# Mutating a Nanobody Against a CYTH Domain-Containing Protein

Target, a CYTH domain-containing protein: MAGQNEVELKLYVRDLDAVRQRLESAGAVLVSPRTYERNVRYDDKSRSLSRRGDVLRLREDSRWRLTYKAGKGAVRGSDAVSRYEAEVEVSDFDTMHDILGRLGLSPYMVYEKYRTTYQLDGVEVVLDEMPYGNFVEIEGEAEAIQQVRLRLGLGEATAYRGGYTDLFERVRRKLKLKFTDLTFANFEQIDVPQSAFD

Starting nanobody, numbered sequentially along the chain: EVQLLESGGGEVQPGGSLRLSCAASGFTFSRRRMSWYRQAPGKQREWVSEIMPLDWTYYAESVKGRFTISRDNAKNTLYLQMSSLRAEDTAVYYCAKRSNDPNNPPARHWGQGTLVTVKP

This is the structural model for those sequences.
């Protein structure tokens, strides 16, 4: 769906397999199997989008998709955040990249993940394996998000308001990492404590 | 028809240099991402480097600072300049182009490969 506000909660977890087992025991519907994603983020030379907290991303997994996300707002009384998001499939990654470049938008980072997607109780639950750690995202109506969080045993899990690239900058600063791409190869020999996300 | 032909492989001493080439045809070369992969004996094929349109480049951490990907759009040729070579760089090196098939985005067109041997 193009051009709508999305509410999501991002939780740090140590054991995604335990969450997966609870999802399956709860009768969650598997929407998408564990799928590798490669994401390229674009901005202008002044980093205008990043300064506003915006995201422009070209994603490659089983499809190619261009995504814009606006800066996040907090949801009152909740750890969840709300943001405008618009997404469209594109038929040719290389052509979209060229179009963005001619408009003054160029790549500034690449990030990877594996994502598994479920539906449960009217919300989307994703299991994200990131190079620096594992996360569960729950997206839907704020009340339903919190009920599913509790049903999955995640009431005590730490919620993070930042996007994965915001968290990456915290990890980079804390661990003094010099690379700028959030890739599995770059993190192969790096242990990331949860405190690196604070 | 997409055709990719690698050349420039050979034997080299540790610390030495080689330049690999990939002659490409059958597509608009300057508008496509091009990649190098390698496969050591008994191992899975692994990504090494990629160049995107407008010459944005990316490298695996293991080769960063030692390898340089480039291309000559007038000659439809992709290059990999390898320096400070190590024994672990011994592999068959493959040139790759993404298919850009919307029904199968992960698919690649591969060359036949060129062997690089770094003597122990």
């Amino acid at each position: 769906m193009a051009g709508q506000n999305e509410v999501e909660l991002k939780l740090y977890v140590r054991d995604l397999d335990a969450v997966r087992q609870r999802l399956e025991s709860a009768g969650a519907v598997l929407v998408s199997p564990r799928t590798y994603e490669r994401n390229v983020r674009y901005d202008d030379k002044s980093r205008s989008l990043s300064r506003r907290g915006d995201v422009l991303r070209l994603r490659e997994d089983s499809r190619w998709r261009l995504t814009y996300k606006a800066g996040k707002g907090a949801v009152r009384g909740s750890d969840a955040v709300s943001r405008y998001e618009a997404e469209v499939e594109v038929s040719d990654f290389d052509t979209m990249h060229d179009i963005l470049g001619r408009l003054g938008l160029s790549p500034y980072m690449v990030y990877e993940k594996y994502r598994t997607t479920y539906q449960l109780d009217g919300v989307e639950v994703v299991l994200d394996e990131m190079p620096y750690g594992n996360f569960v995202e729950i997206e839907g109506e704020a009340e339903a998000i919190q009920q599913v969080r509790l049903r999955l045993g995640l009431g005590e899990a730490t919620a993070y308001r930042g996007g994965y690239t915001d968290l990456f900058e915290r990890v980079r600063r804390k661990l003094k990492l010099k690379f700028t791409d959030l890739t599995f190869a770059n993190f192969e020999q790096i242990d990331v404590p949860q405190s690196a996300f604070d | 028809e997409v055709q990719l032909l690698e050349s420039g492989g050979g034997e080299v001493q540790p610390g030495g240099s080689l330049r690999l080439s990939c002659a490409a045809s059958g597509f608009t070369f300057s508008r496509r991402r091009m990649s190098w992969y390698r496969q050591a004996p008994g191992k899975q094929r692994e990504w090494v480097s990629e160049i995107m349109p407008l010459d944005w480049t990316y490298y695996a951490e293991s080769v960063k600072g030692r390898f340089t990907i480039s291309r000559d759009n007038a000659k439809n040729t992709l290059y990999l300049q390898m320096s400070s070579l190590r024994a672990e760089d011994t592999a068959v090196y493959y040139c790759a182009k993404r298919s850009n098939d919307p029904n199968n985005p992960p698919a690649r067109h591969w060359g036949q490969g060129t062997l690089v041997t770094v003597k122990p």

All structures and binding changes described here are computed, and none is confirmed by measurement.

## Step 1: Arg33Lys

The Arg33Lys mutant is predicted to bind far less avidly than the starting nanobody, which remains the running best. In CDR1, Arg33 forms salt bridges with target Glu60 and Asp94, lies against Phe93 and makes a backbone hydrogen bond to Asp94, although it sits near the target's like-charged Arg38. Lysine keeps the charge but yields no reliable binding pose, so positive charge alone is apparently not enough here.

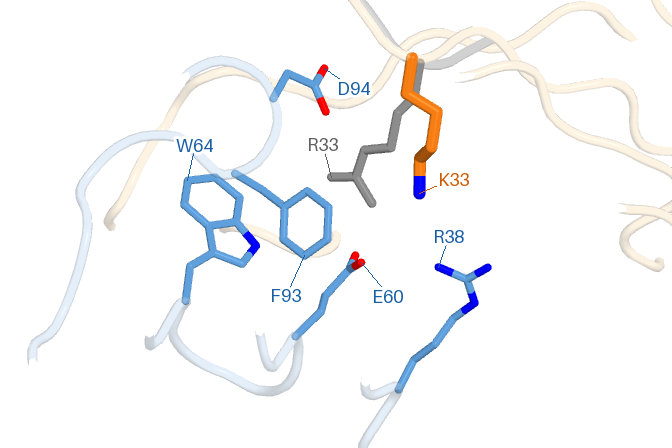
Arg33Lys, with the old side chain in gray, the new one in orange, and target Arg38, Glu60, Trp64, Phe93 and Asp94 in blue. Only one of the repeated predictions is pictured each time, with dashes for its possible hydrogen bonds; the description keeps to bonds found in a majority of the models.

## Step 2: Leu54Val

Computed affinity following Leu54Val turns out much lower, and leucine stays. This CDR2 residue rests on target Gly101, in a helix, whereas the valine variant cannot be placed with confidence. Glycine leaves the helix backbone exposed, and the shorter, β-branched valine may be unable to reach it.

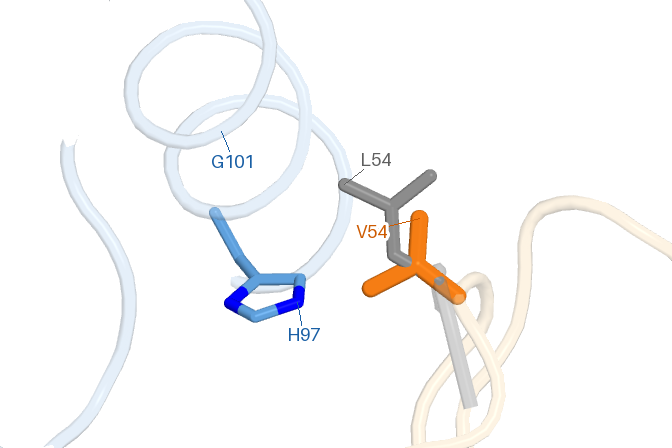
Leu54Val, laid onto the earlier design's pose, beside target His97 and Gly101.

## Step 3: Pro105Leu

The prediction for Pro105Leu shows essentially no effect on binding, so the mutation is not kept. In CDR3, Pro105 lies against target Ser62 and Trp64. Leucine preserves both contacts and adds Arg63, suggesting that either nonpolar side chain can cover this patch.

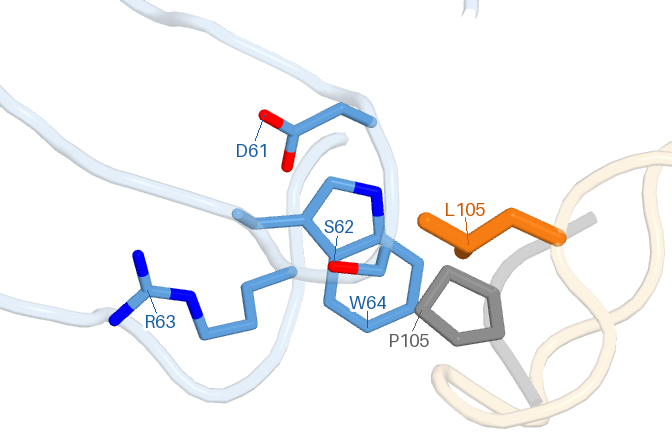
Pro105Leu beside target Asp61, Ser62, Arg63 and Trp64.

## Step 4: Asn100Lys

The modelled effect of Asn100Lys, judged against the running best, is about neutral, and asparagine is retained. Asn100 in CDR3 hydrogen-bonds to target Asp92. Lysine touches the same residue without forming a salt bridge, so the hydrogen bond seems replaceable and the added charge brings no evident benefit.

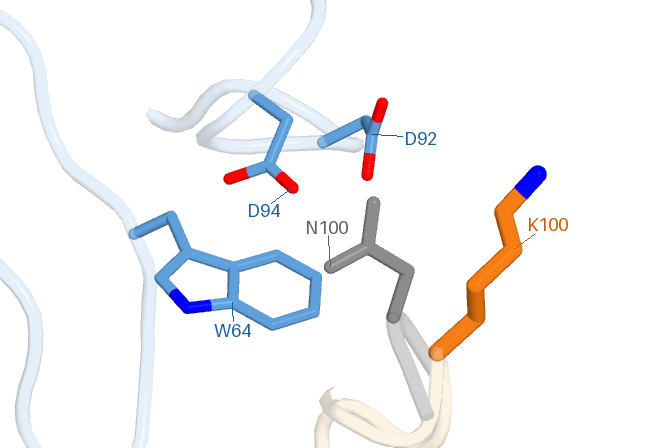
Asn100Lys near target Trp64, Asp92 and Asp94.

## Step 5: Arg32Lys

The Arg32Lys variant's predicted affinity falls sharply, and it is set aside. Arg32 in CDR1 forms salt bridges with both Asp92 and Asp94 of the target; with lysine, no dependable complex emerges. Arginine's broad guanidinium group can engage two carboxylates at once, an arrangement that a single amino group probably cannot reproduce here.

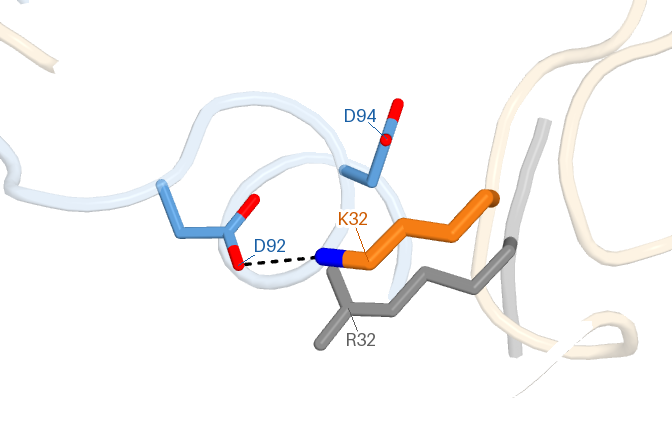
Arg32Lys with target Asp92 and Asp94.

## Step 6: Met52Trp

For Met52Trp, the computed verdict is stabilizing for binding, and the variant becomes the running best. Met52 in CDR2 contacts target Phe93 and His97. Tryptophan keeps both and reaches Val40 on a strand, so its large ring plausibly fills this mostly nonpolar site more completely. Elsewhere, binder Pro105 gains contact with target Arg63, while binder Tyr58 loses contact with target Val110.

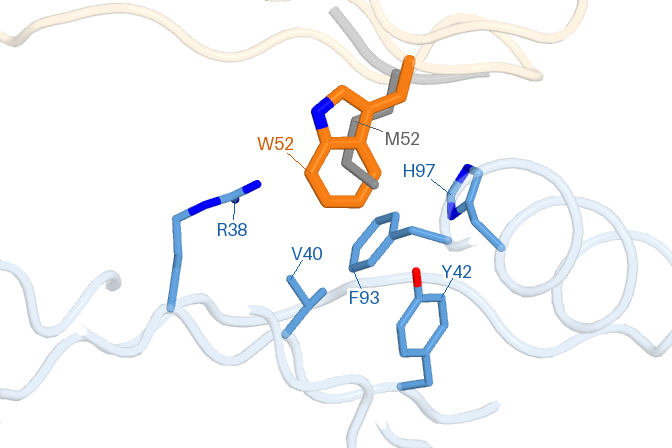
Met52Trp among target Arg38, Val40, Tyr42, Phe93 and His97.

## Step 7: Pro106Tyr

The Pro106Tyr mutant is expected to bind much as the running best does, and is not adopted. Pro106 in CDR3 only grazes target Asp61. Tyrosine lies against Asp61 and Ser62 and hydrogen-bonds to their backbone, but binder Pro105 loses its contact with target Arg63. That loss, or the cost of removing water from polar groups, may offset the new bonds.

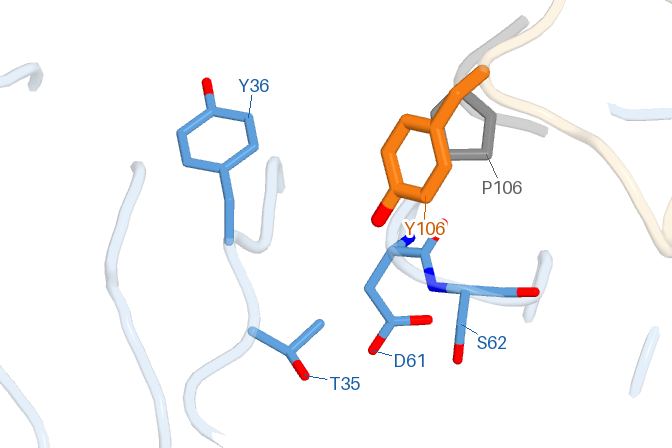
Pro106Tyr near target Thr35, Tyr36, Asp61 and Ser62.

## Step 8: Trp52Val

Predicted affinity following Trp52Val turns out far lower, so tryptophan stays. Its ring spans target Val40, Phe93 and His97, while the valine variant has no convincing pose. The order of tryptophan, then methionine, then valine suggests that this site rewards size and reach as well as hydrophobicity.

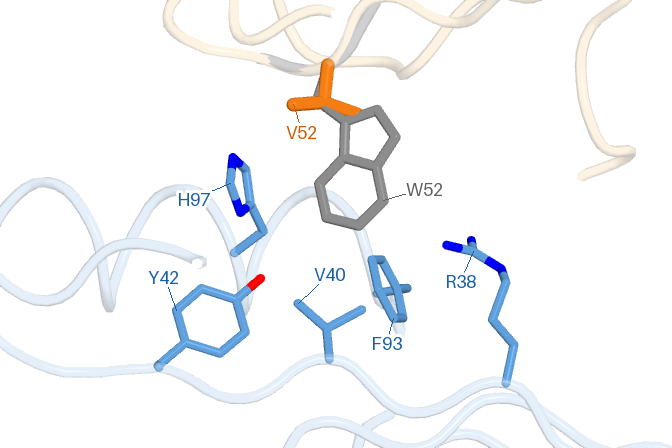
Trp52Val, laid onto the earlier design's pose, among target Arg38, Val40, Tyr42, Phe93 and His97.

## Step 9: Arg31His

The calculation for Arg31His shows little effect on binding, and the running best stands. Arg31 in CDR1 forms a salt bridge with target Asp98, whereas histidine merely brushes Asp94. This ion pair apparently contributes little, as is common where water competes for the charges.

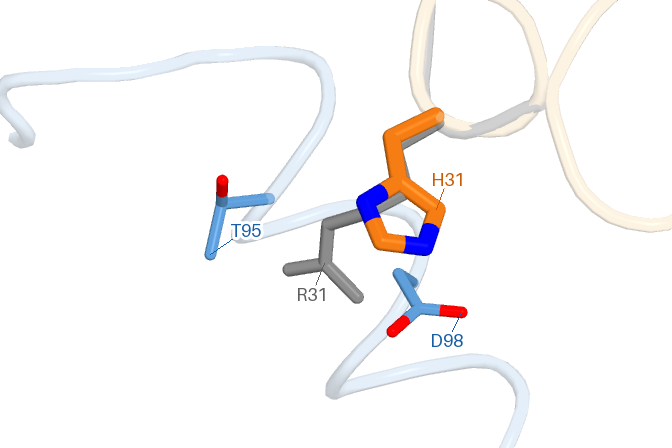
Arg31His near target Thr95 and Asp98.

## Step 10: Arg32Gly

The predicted effect of Arg32Gly on binding is a large reduction, and arginine is kept. Glycine removes the side chain that pairs with target Asp92 and Asp94, and the nanobody's placement becomes uncertain. Losing those salt bridges is the likely cause, perhaps compounded by a more flexible loop.

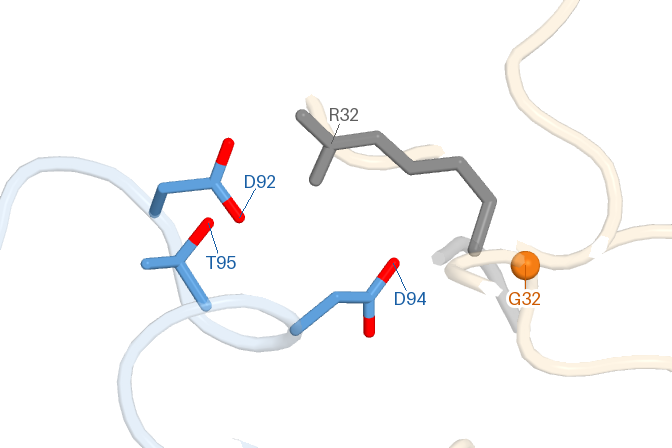
Arg32Gly with target Asp92, Asp94 and Thr95.

## Step 11: Arg32His

The Arg32His variant's modelled affinity decreases steeply, leaving the running best unchanged. Again, no trustworthy pose replaces the one joining Arg32 to target Asp92 and Asp94. Histidine is shorter and mostly uncharged at neutral pH. Together with lysine and glycine, it implies that this acidic pair needs both arginine's charge and its shape.

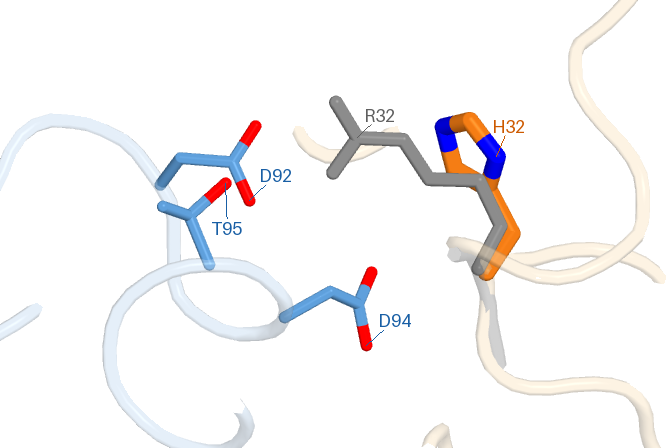
Arg32His with target Asp92, Asp94 and Thr95.

## Step 12: Pro106Phe

For Pro106Phe, the predicted verdict is stabilizing for binding, and the mutation joins Trp52 in the running best. Where proline scarcely meets target Asp61, phenylalanine lies against Tyr36, Arg38, Glu60 and Asp61. Tyrosine at this position engages the target's loop backbone instead. Lacking a hydroxyl to satisfy, phenylalanine may be freer to settle against the strand residues, whose ring and aliphatic stems offer nonpolar surface.

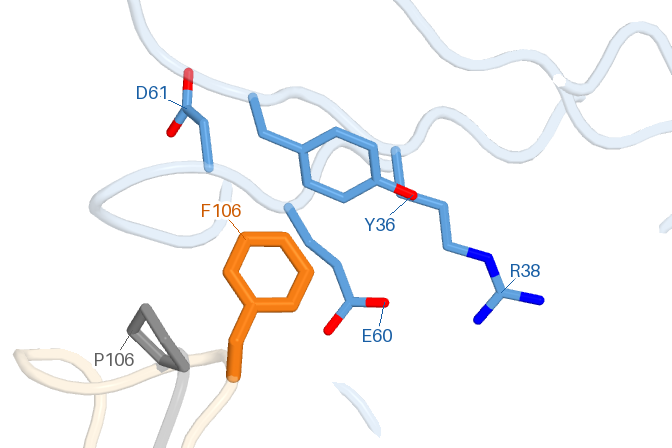
Pro106Phe beside target Tyr36, Arg38, Glu60 and Asp61.

## Step 13: Arg33Ser

The Arg33Ser mutant is predicted to bind more avidly than the running best, and replaces it. Serine gives up the salt bridges to target Glu60 and Asp94 and the contact with Phe93, but keeps the backbone hydrogen bond to Asp94 and adds one from its side chain. Binder Trp52, Pro53 and Arg98 gain contacts with target Pro107, Asp94 and Phe93, respectively.

A small, neutral residue may relieve both crowding and repulsion from target Arg38. Lysine, tried in the starting design, would retain those drawbacks without arginine's bonding geometry.

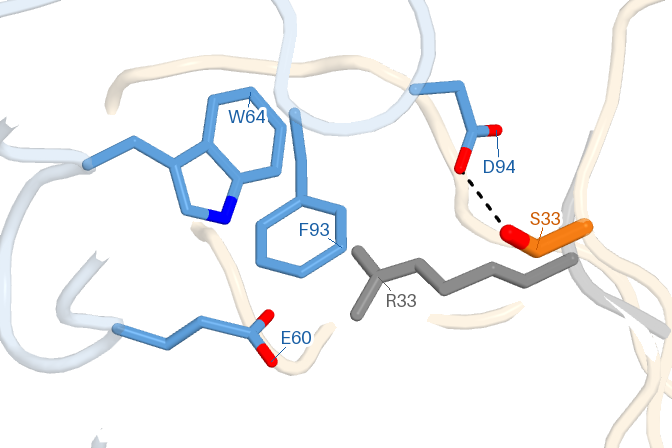
Arg33Ser among target Glu60, Trp64, Phe93 and Asp94.

## Step 14: Ser99Val

Computed affinity following Ser99Val is about unchanged, and serine stays. Neither residue at this CDR3 position makes a persistent contact with the target, which probably explains the indifference.

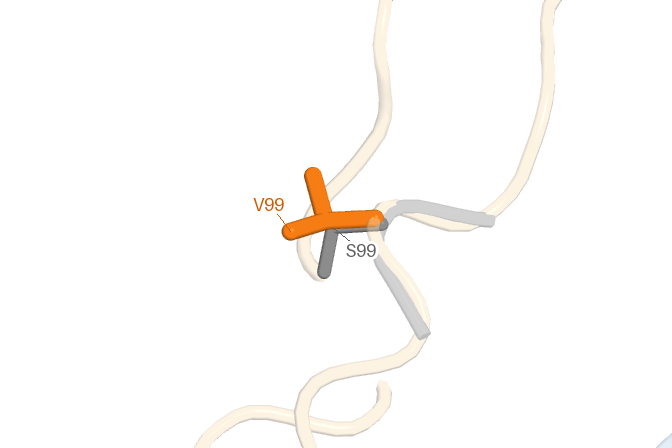
Ser99Val, with no target residue near enough to be drawn.

## Step 15: Pro105Asn

The prediction for Pro105Asn is strongly unfavorable for binding, so proline is retained. In the running best, Pro105 lies along target Asp61, Ser62, Arg63 and Trp64. Asparagine hydrogen-bonds to the backbone of Asp61 and Arg63 but packs only against Arg63 and Trp64. Binder Pro102 also loses target Trp64 and Ser91, and binder Asn103 loses its hydrogen bond to target Arg63.

Because leucine is tolerated in the starting design, proline's rigidity is unlikely to be the whole explanation. A polar side chain may draw CDR3 into a poorer fit.

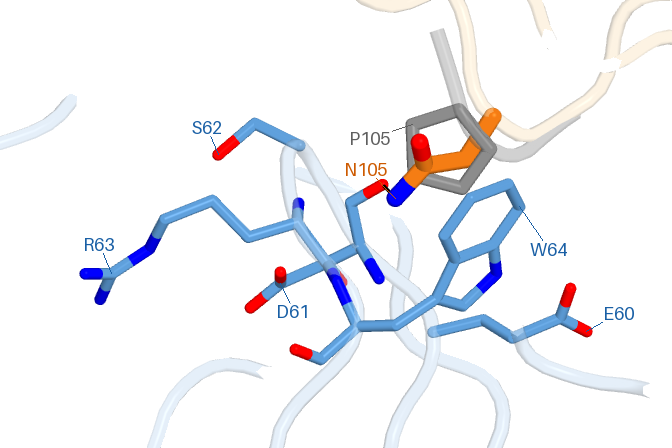
Pro105Asn beside target Glu60, Asp61, Ser62, Arg63 and Trp64.

## Step 16: Tyr58Asn

The modelled effect of Tyr58Asn on binding is an improvement, and the mutation is kept. Tyr58 in CDR2, which by this stage touches target Val110 again, gives way to an asparagine that hydrogen-bonds to Asp181 in a target loop. Binder Arg98 gains contact with target Trp64 and no longer lies close to target Arg38, while binder Trp56 loses target His97 and Ser106. The new bond and reduced repulsion plausibly outweigh the lost packing.

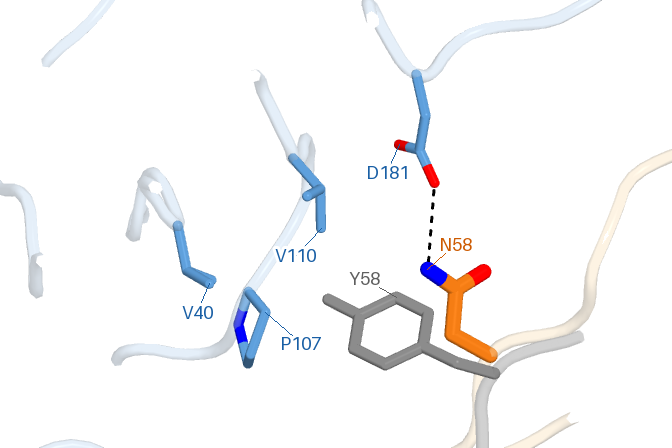
Tyr58Asn near target Val40, Pro107, Val110 and Asp181.

## What this target wants from a binder

The best design overall carries Arg33Ser, Met52Trp, Tyr58Asn and Pro106Phe. Its interface is modelled with confidence, and it is predicted to bind far better than the starting nanobody.

Final nanobody: EVQLLESGGGEVQPGGSLRLSCAASGFTFSRRSMSWYRQAPGKQREWVSEIWPLDWTNYAESVKGRFTISRDNAKNTLYLQMSSLRAEDTAVYYCAKRSNDPNNPFARHWGQGTLVTVKP

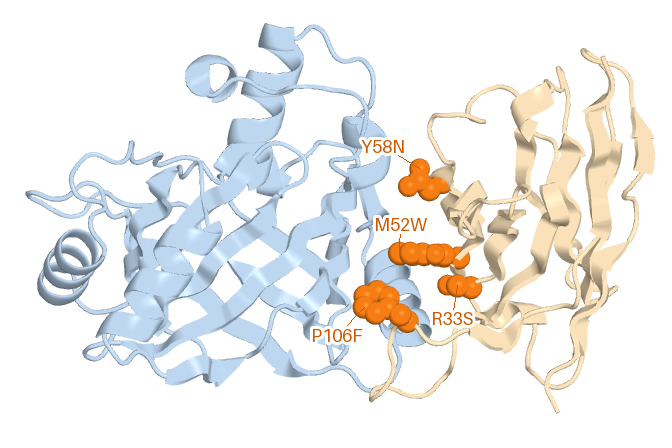
The final complex, with the target in pale blue, the binder in pale orange and the side chains that differ from the start as orange spheres.

At the target's acidic Asp92 and Asp94, the predictions favor arginine at binder position 32, with a small hydrogen-bonding serine at 33. They also favor asparagine at 58, facing target Asp181. Binder Glu50 pairs with target Arg38, and binder Arg98 with target Glu60 and Asp94, although no mutation tests either position.

For packing, the predictions favor tryptophan at 52 against target Val40, Phe93, His97 and Pro107, and leucine at 54 over target Gly101. In CDR3, they favor a nonpolar residue such as proline at 105 beside target Trp64, and phenylalanine at 106 against target Tyr36 and its neighbors. Binder positions 31, 99 and 100 each tolerate the one substitution tried.

The changes to avoid, on these predictions, are replacing Arg32, placing lysine at 33, shortening 52 or 54 to valine, and placing asparagine at 105. Even a conservative mutation can be costly, and a new hydrogen bond is no assurance of a better design.